A binder for this site on a DUF4440 domain-containing protein from Alphaproteobacteria has to match two kinds of chemistry at once. Aromatic and aliphatic side chains offer surfaces to be buried, while threonines and charged residues close by need polar partners or continued access to water.

The target sequence is: MSFTDRALAEIDGLHRVLQRWFRAEGERDPALVLAHFDPGYTMITTAGTLLTLDVFRAALPGFWGSRPGLVMEIGRETVIHASPGSAVLTYTERQHLNGAVTDRFSTVLMLDRGEAGPAWRHLQETMIA

The starting design, a minibinder of 63 residues, is: MSREAIEEFARRFIRGLAFEDPEEGFRRVVEIGDLLTEWFPPEEARRLRRALIRRLREALRRR

Predicted structure:
């Protein structure tokens, strides 16, 4: 599979890992989640806050099992630009919890790590009203 | 989340939080609070934020 094919698949792949984490399913090891991220990972949240991986790492243990009914649905994955070693992709994310639904449209920069799989380098999320 | 679950969540976050001075501690709690809006309804996020701030203040008094 090409890097861009793996990057497209990685979007849903990470969300399966996160969904299991929030549901307390599988192994309770933060490294399994954190392995998906480049050390320089940053994120612009739907609230407009720029966060670093260190903040997410600090919060991650507390997220274990915190949303037992969470369903995350990924859609419309699209490569909008690719270069040697990196790609920019967009996707939608629908979250379901206790009958409530929210939708996001997001942009991600991923880096090619070969056999280690794509790394999330930067994410910006926009809430869809 | 129950009151007990909220307190345990906040306790775990503050125990694992690395910072060198009080200003950094509050900055980290604000950042974590904004991250909570990604995963929690507004009311739960608000209750979690309050618990985080309270526990940070307690931790700072012990230093």
């Amino acid at each position: 599979m090409s890097f861009t094919d793996r990057a497209l698949a990685e979007i849903d792949g990470l969300h399966r890992v996160l969904q299991r984490w929030f549901r307390a399913e599988g192994e309770r090891d933060p490294a399994l989640v954190l392995a998906h991220f480049d050390p320089g990972y940053t994120m612009i949240t739907t609230a407009g806050t720029l966060l670093t991986l260190d903040v997410f790492r600090a919060a991650l243990p507390g997220f274990w099992g915190s949303r037992p009914g969470l369903v995350m649905e990924i859609g419309r994955e699209t490569v909008i630009h690719a270069s040697p070693g990196s790609a920019v992709l967009t996707y939608t994310e629908r979250q379901h919890l206790n009958g409530a639904v929210t939708d996001r449209f997001s942009t991600v920069l991923m880096l090619d790590r070969g056999e280690a799989g794509p790394a999330w380098r930067h994410l910006q999320e926009t809430m869809i009203a | 989340m129950s009151r007990e679950a909220i307190e345990e969540f906040a306790r775990r976050f503050i125990r694992g939080l690395a910072f060198e001075d009080p200003e950094e501690g509050f900055r980290r709690v604000v950042e974590i609070g904004d991250l909570l809006t990604e995963w929690f309804p507004p009311e739960e996020a608000r209750r979690l934020r309050r618990a985080l701030i309270r526990r940070l203040r307690e931790a700072l008094r012990r230093r």

Its first helix lies against the target's A59, G62 and F63, and its second runs past L51 and F56 toward T46 and R104. Each mutant makes one swap in the working design, the best binder found up to that point. All structures and binding effects here come from computation, not measurement, and may be mistaken.

## Mutant 1: E31→R

The binder's E31, in the second helix, rests against the target's L51 and V55. With arginine in its place, predicted affinity falls sharply. The mutant cannot be placed reliably on the target, so there are no new contacts to read. The reversed charge or the longer side chain could be responsible, and E31 stays.

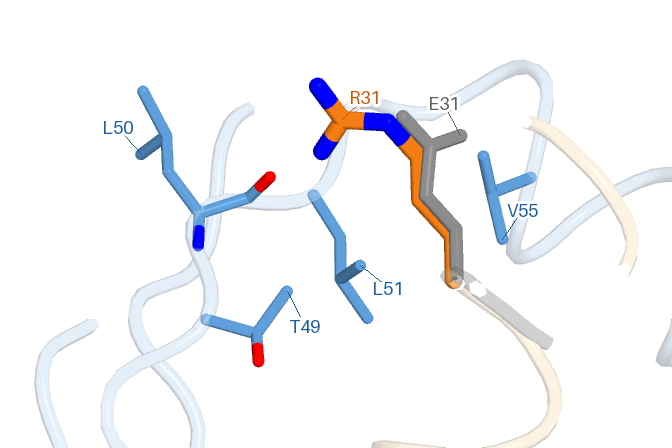
The swap E31→R, overlaid on the earlier pose near the target's T49, L51 and V55, with the old side chain gray, the new one orange and target residues blue. Dashes in these pictures mark polar contacts in a single prediction; a bond that most other predictions lack is treated as absent in the text.

## Mutant 2: F13→Y

In the first helix, F13 lies on the target's A59, G62 and F63. Tyrosine adds a hydroxyl to the ring, and the predicted effect is positive. Y13 sits against the target's A58 and A59 instead. Elsewhere, the binder's D34 reaches A47, and its E38 gains a backbone hydrogen bond to Q95 while losing packing against T46. Since the hydroxyl has no evident partner, the benefit may come from a slight reseating of the binder. This mutant becomes the working design.

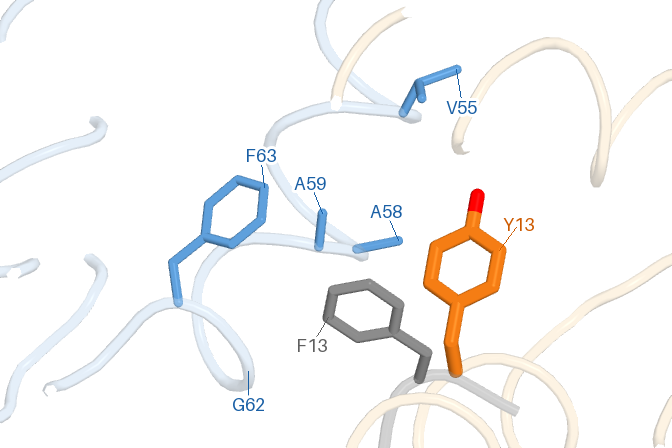
F13→Y beside the target's A58, A59, G62 and F63.

## Mutant 3: R28→M

The binder's R28, in the second helix, has no lasting contact with the target. The methionine mutant is predicted to bind far worse, and no dependable complex emerges. Contacts do not explain this, although the arginine might support the binder's own fold or charge balance. The swap is dropped.

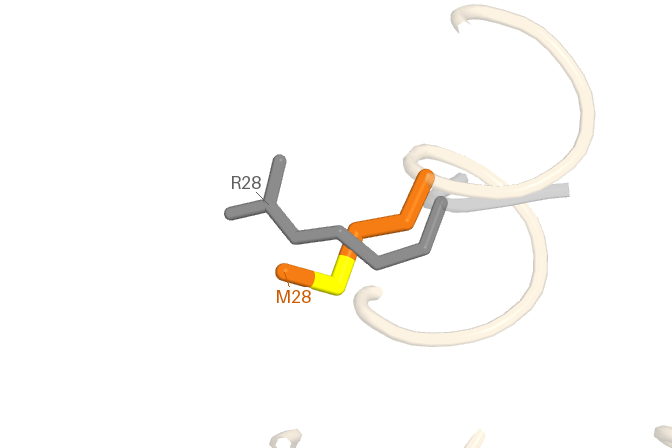
R28→M on the binder, with no target residue near enough to draw.

## Mutant 4: E38→N

E38, late in the second helix, lies against the target's M43 and T45, hydrogen bonds to the side chain and backbone of T46, and forms a salt bridge with R104. Its backbone bonds to Q95 and R104, and its charge sits near the like charge of the target's E125.

With asparagine here, predicted affinity falls. N38 keeps the T46 bonds and adds one to E125, but gives up the salt bridge, the Q95 bond and the packing. Relief from repulsion apparently does not cover those losses in this design, so E38 remains.

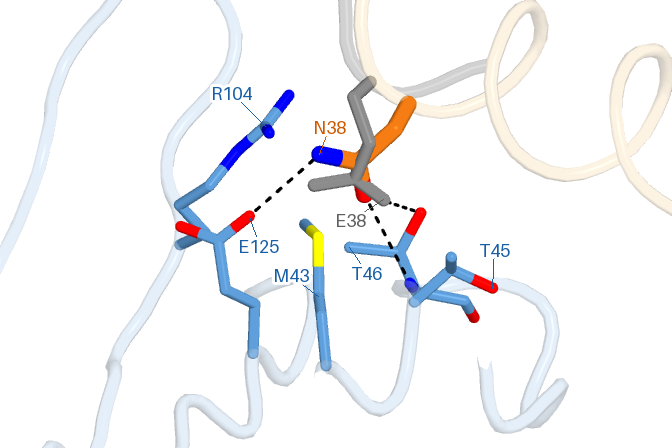
E38→N among the target's M43, T45, T46, R104 and E125.

## Mutant 5: D34→V

D34, in the middle of the second helix, touches the target's A47 and T49 and hydrogen bonds to the latter. The predicted effect of valine is strongly negative. V34 meets T45 and T49 but cannot make that bond, and the binder's E38 loses its link to Q95. A new salt bridge from the binder's R28 to the target's D54 does not rescue the mutant. This polar edge probably suits a small acid better than a hydrocarbon, and D34 is kept.

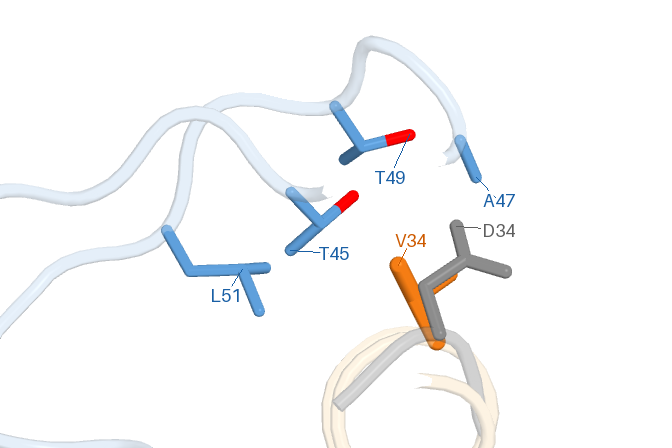
D34→V next to the target's T45, A47, T49 and L51.

## Mutant 6: E31→Y

Here tyrosine replaces the glutamate that leans on the target's L51 and V55. The mutant is predicted to bind much worse, and its position on the target is uncertain. A ring might seem a natural partner for these aliphatic residues, but it may be too bulky, or the acid itself may matter. The working design is unchanged.

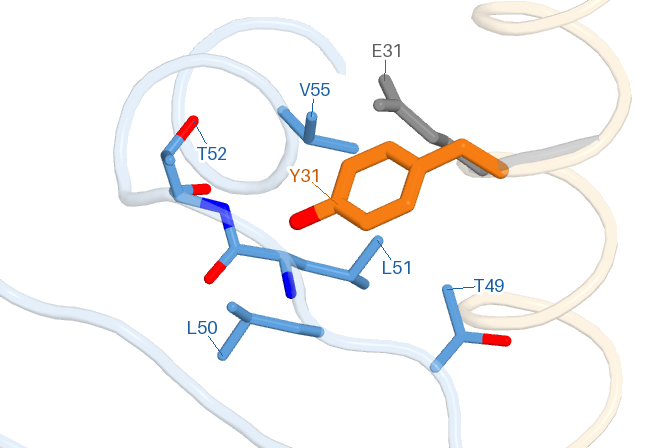
E31→Y, overlaid on the earlier pose near the target's T49, L51, T52 and V55.

## Mutant 7: F40→M

F40, in the loop after the second helix, nestles against the target's F22, F63, S66 and R67. On changing it to methionine, predicted affinity drops steeply, and no trustworthy pose is found. Methionine is also hydrophobic, so the likely loss is the flat, rigid ring, which can pack against phenylalanines and along an arginine. F40 is retained.

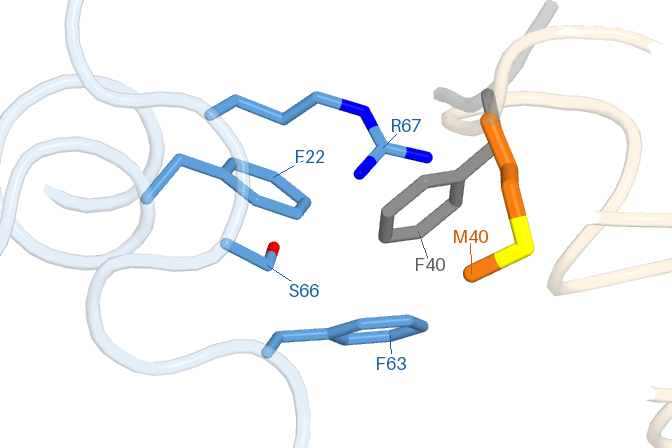
F40→M with the target's F22, F63, S66 and R67.

## Mutant 8: W39→Y

At the end of the second helix, W39 contacts the target's F22, F56 and F63, and its backbone hydrogen bonds to R67. The tyrosine mutant is predicted to bind better. Y39 keeps all these aromatic neighbours and also touches M72, while the binder's E38 regains its packing against T46. The smaller ring may settle more easily into this hydrophobic pocket. The working design now carries Y13 and Y39.

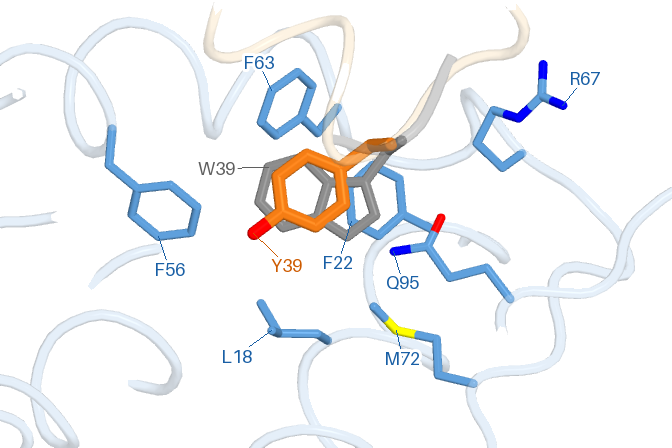
W39→Y among the target's F22, F56, F63, R67 and M72.

## Mutant 9: E38→N

Asparagine is tried next to the new Y39, replacing a glutamate that packs against the target's M43, T45 and T46 and pairs with R104. The predicted effect is again negative. N38 holds on to T45 and bonds to T46 and E125, and the binder's L35 now reaches M43. The salt bridge and the backbone bond to Q95 are missing once more, which plausibly accounts for the cost. The glutamate stays.

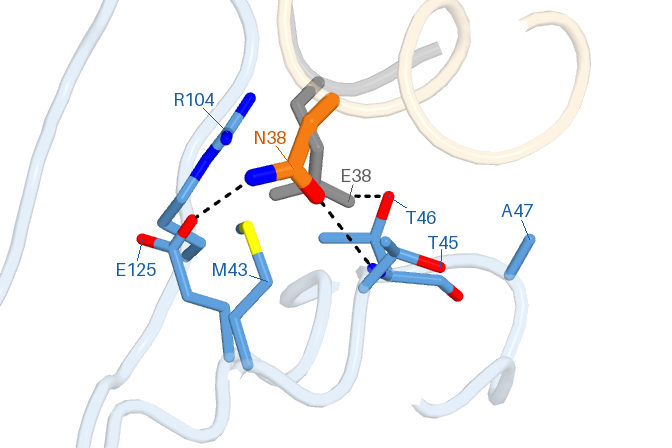
E38→N near the target's M43, T45, T46, R104 and E125.

## Mutant 10: D34→L

Leucine takes the place of the aspartate that touches the target's A47 and bonds to T49. Predicted affinity falls a long way. L34 touches only T49, without a hydrogen bond, and the binder's E38 again loses its bond to Q95. Leucine is more comfortable in a helix than valine, so their shared result points toward the loss of polarity or charge. D34 remains in place.

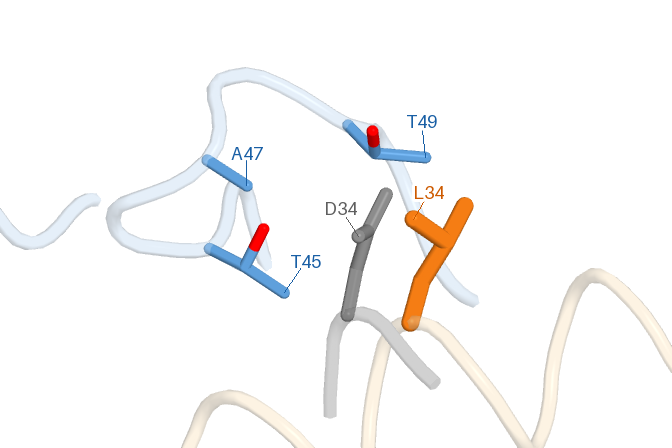
D34→L beside the target's T45, A47 and T49.

## Mutant 11: E31→R

In the current working design, the binder's E31 contacts only the target's L51. Substituting arginine has a strongly negative predicted effect, and again leaves the binding arrangement unresolved. The tyrosines at 13 and 39 evidently do not make this position more tolerant, and the swap is discarded.

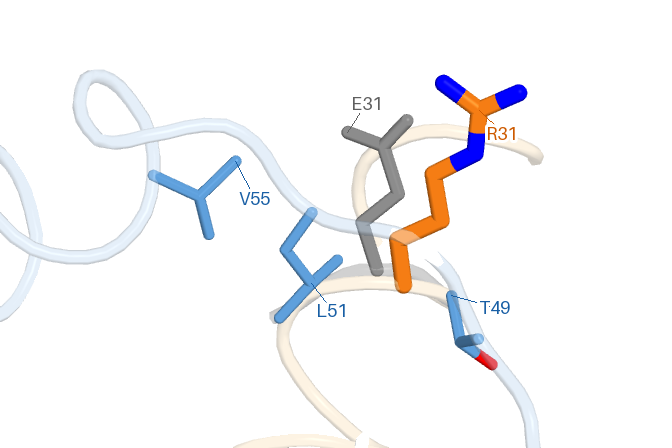
E31→R, overlaid on the earlier pose near the target's T49, L51 and V55.

## Mutant 12: R12→K

R12, in the first helix, just grazes the target's P61. Lysine preserves its charge, yet the mutant is predicted to bind worse. K12 makes no persistent contact, and the binder's M1 leaves the target's S66. Arginine's longer reach and broad guanidinium group may help here, though such faint contacts are thin evidence. R12 is kept.

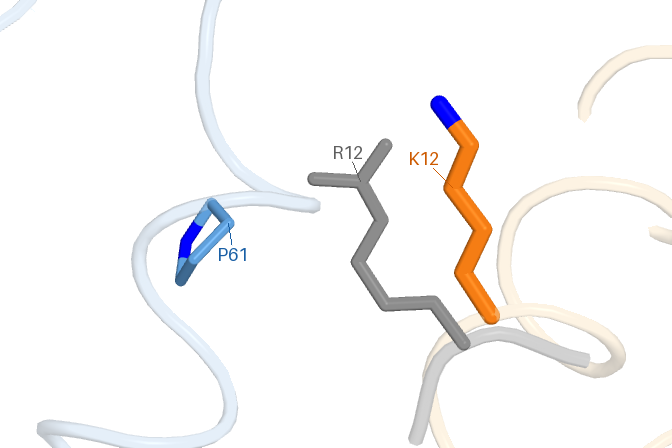
R12→K near the target's P61.

## Mutant 13: M1→S

The binder's first residue, M1, lies against the target's S66. When it becomes serine, predicted affinity falls markedly. S1 has no stable hold on the target, and the binder's E38 loses its packing against T46. A small shift of the whole binder may be involved, but these changes hardly explain so large an effect. M1 stays.

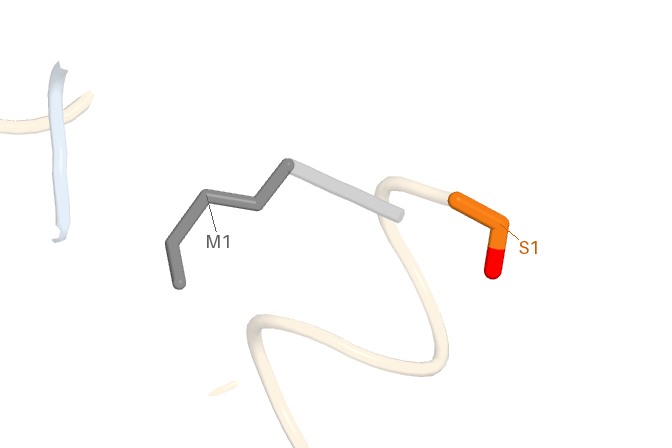
M1→S, with the earlier binder overlaid on the new pose and no target residue near enough to draw.

## Mutant 14: E38→Q

Glutamine has nearly the shape of E38, which fits against the target's M43, T45 and T46 and pairs with R104, but it has no charge. This mutant is predicted to bind far worse. Q38 retains the hydrogen bonds, including the one to Q95, and adds one to E125. It loses the salt bridge and the packing against T46, and the binder's D34 slips off A47. Charge probably contributes, although that does not explain why glutamine fares worse than asparagine. E38 is retained.

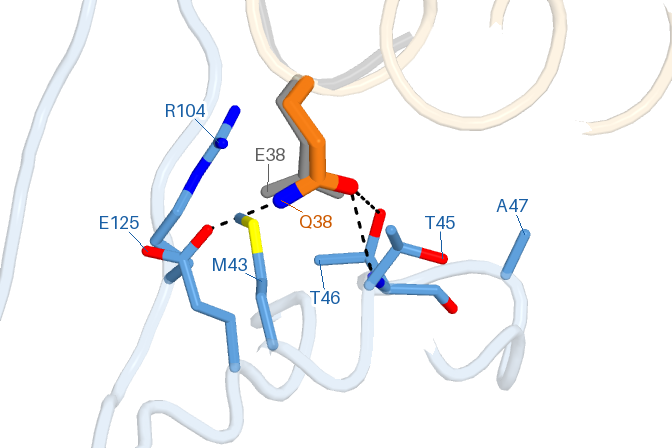
E38→Q among the target's M43, T45, T46, R104 and E125.

## Mutant 15: E31→N

Asparagine puts a short, neutral side chain where the binder's E31 meets the target's L51. The predicted effect is negative and large, with no credible docked structure. Bulk cannot be the common explanation at this position, because a smaller residue fares as badly as larger ones. All the replacements remove the negative charge, which may matter even without a visible salt bridge. The working design keeps E31.

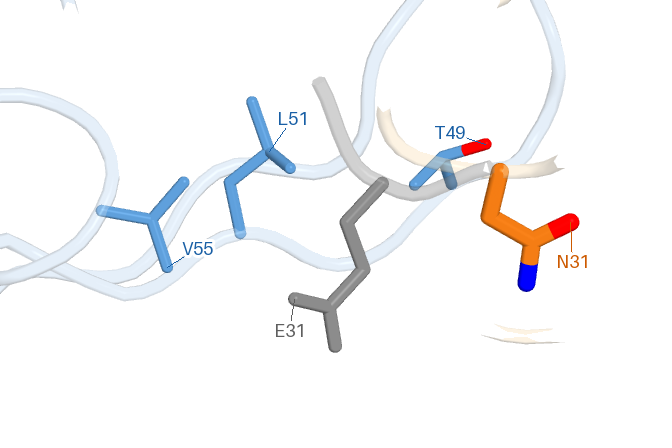
E31→N in the vicinity of the target's T49, L51 and V55.

## Mutant 16: Y13→V

The binder's Y13 covers the target's A58 and A59. With the much smaller valine, predicted affinity rises. V13 only brushes A58, A59 and G62, but the neighbouring R12 now lies against the target's P61 and G62 and hydrogen bonds to the backbone of W64. Removing the ring may let the first helix settle so that this arginine engages.

The gain comes although the binder's M1 leaves S66 and its D34 loses both the A47 contact and the T49 hydrogen bond. Those particular contacts therefore seem dispensable in this arrangement. The working design now has V13 and Y39.

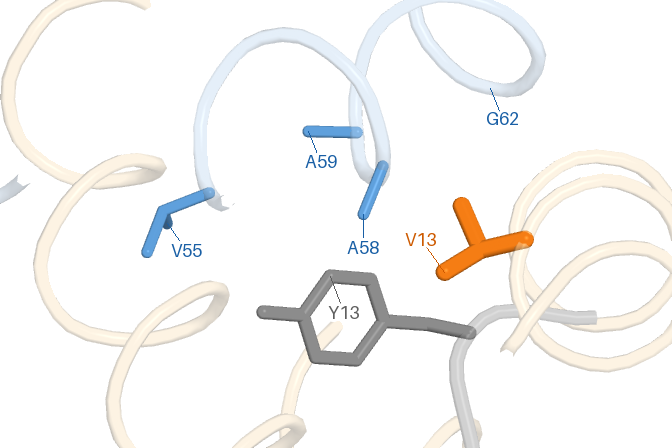
Y13→V beside the target's V55, A58, A59 and G62.

## Mutant 17: E38→N

With V13 present, the binder's E38 still packs against the target's M43, T45 and T46 and forms its salt bridge to R104. Asparagine now leaves predicted affinity essentially unchanged. N38 lacks the salt bridge, but bonds to T46 and E125 and this time keeps the backbone bond to Q95. The binder's T37 also bonds to T46, and L35 reaches M43. This fuller network may offset the lost charge, showing how a swap can depend on its background. With no gain, E38 stays.

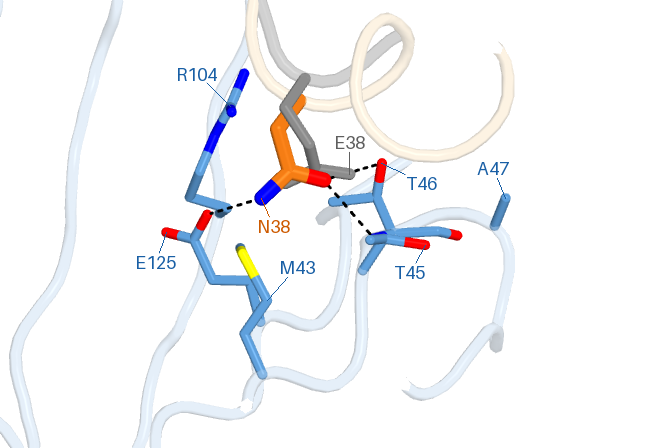
E38→N with the target's M43, T45, T46, R104 and E125.

## Mutant 18: L36→V

L36, in the second helix, leans on the target's F63. The predicted effect of valine is about neutral. V36 makes only glancing contact with the ring, suggesting that close packing from this position adds little when other binder residues already surround F63. The working design keeps L36.

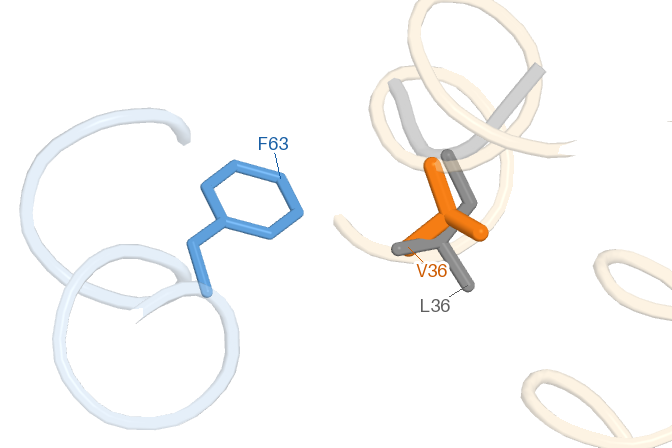
L36→V next to the target's F63.

## Mutant 19: G16→S

G16, in the first helix, makes no sustained contact with the target. The serine mutant is predicted to bind about as well as the working design. S16 skims the target's P61, probably too lightly to matter, and the swap is not carried forward.

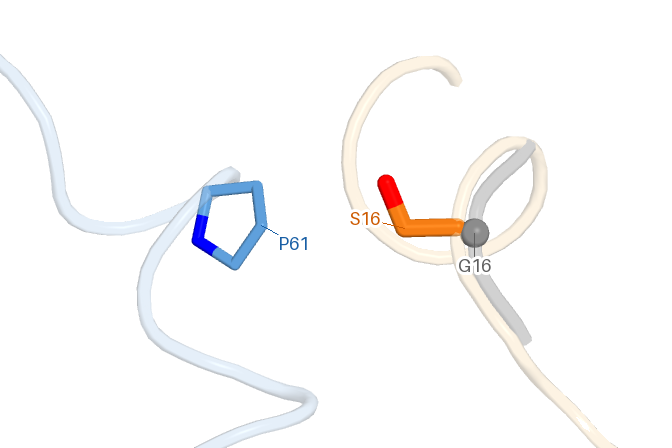
G16→S near the target's P61.

## The resulting design

The best design is mutant 16, which differs from the start by F13→V and W39→Y. It is predicted to bind far better than the starting design, and its interface is modelled with confidence.

Its sequence is: MSREAIEEFARRVIRGLAFEDPEEGFRRVVEIGDLLTEYFPPEEARRLRRALIRRLREALRRR

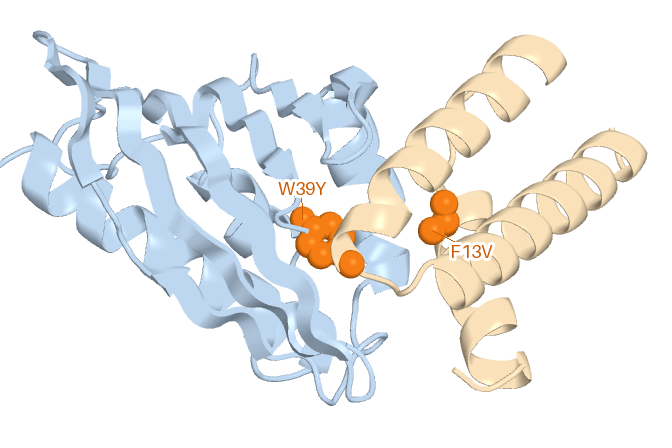
The final complex, with the target pale blue, the binder pale orange and the side chains that differ from the start shown as orange spheres.

## What the target asks of a binder

The predictions favor a hydrophobic centre built around the target's F63, which the binder's F9, L35, L36, Y39 and F40 all touch. Tyrosine is preferred to tryptophan at 39, facing the target's F22 and M72, and phenylalanine to methionine at 40. Position 36 tolerates a smaller aliphatic residue. On the first helix, a compact valine at 13 is favored, together with an arginine at 12 that can reach the backbone of the target's W64.

Around this centre, the predictions favor acids on the binder: E31 beside the target's L51 and V55, D34 by T49, and E38 between T46 and R104. Asparagine matches E38 only in the V13 background, where extra hydrogen bonds appear.

The swaps to avoid are arginine, tyrosine or asparagine at 31, aliphatic residues at 34, glutamine at 38 and lysine at 12. Replacing the binder's M1 with serine or its R28 with methionine also carries a large predicted cost, so a residue with few visible contacts should not be assumed free to change.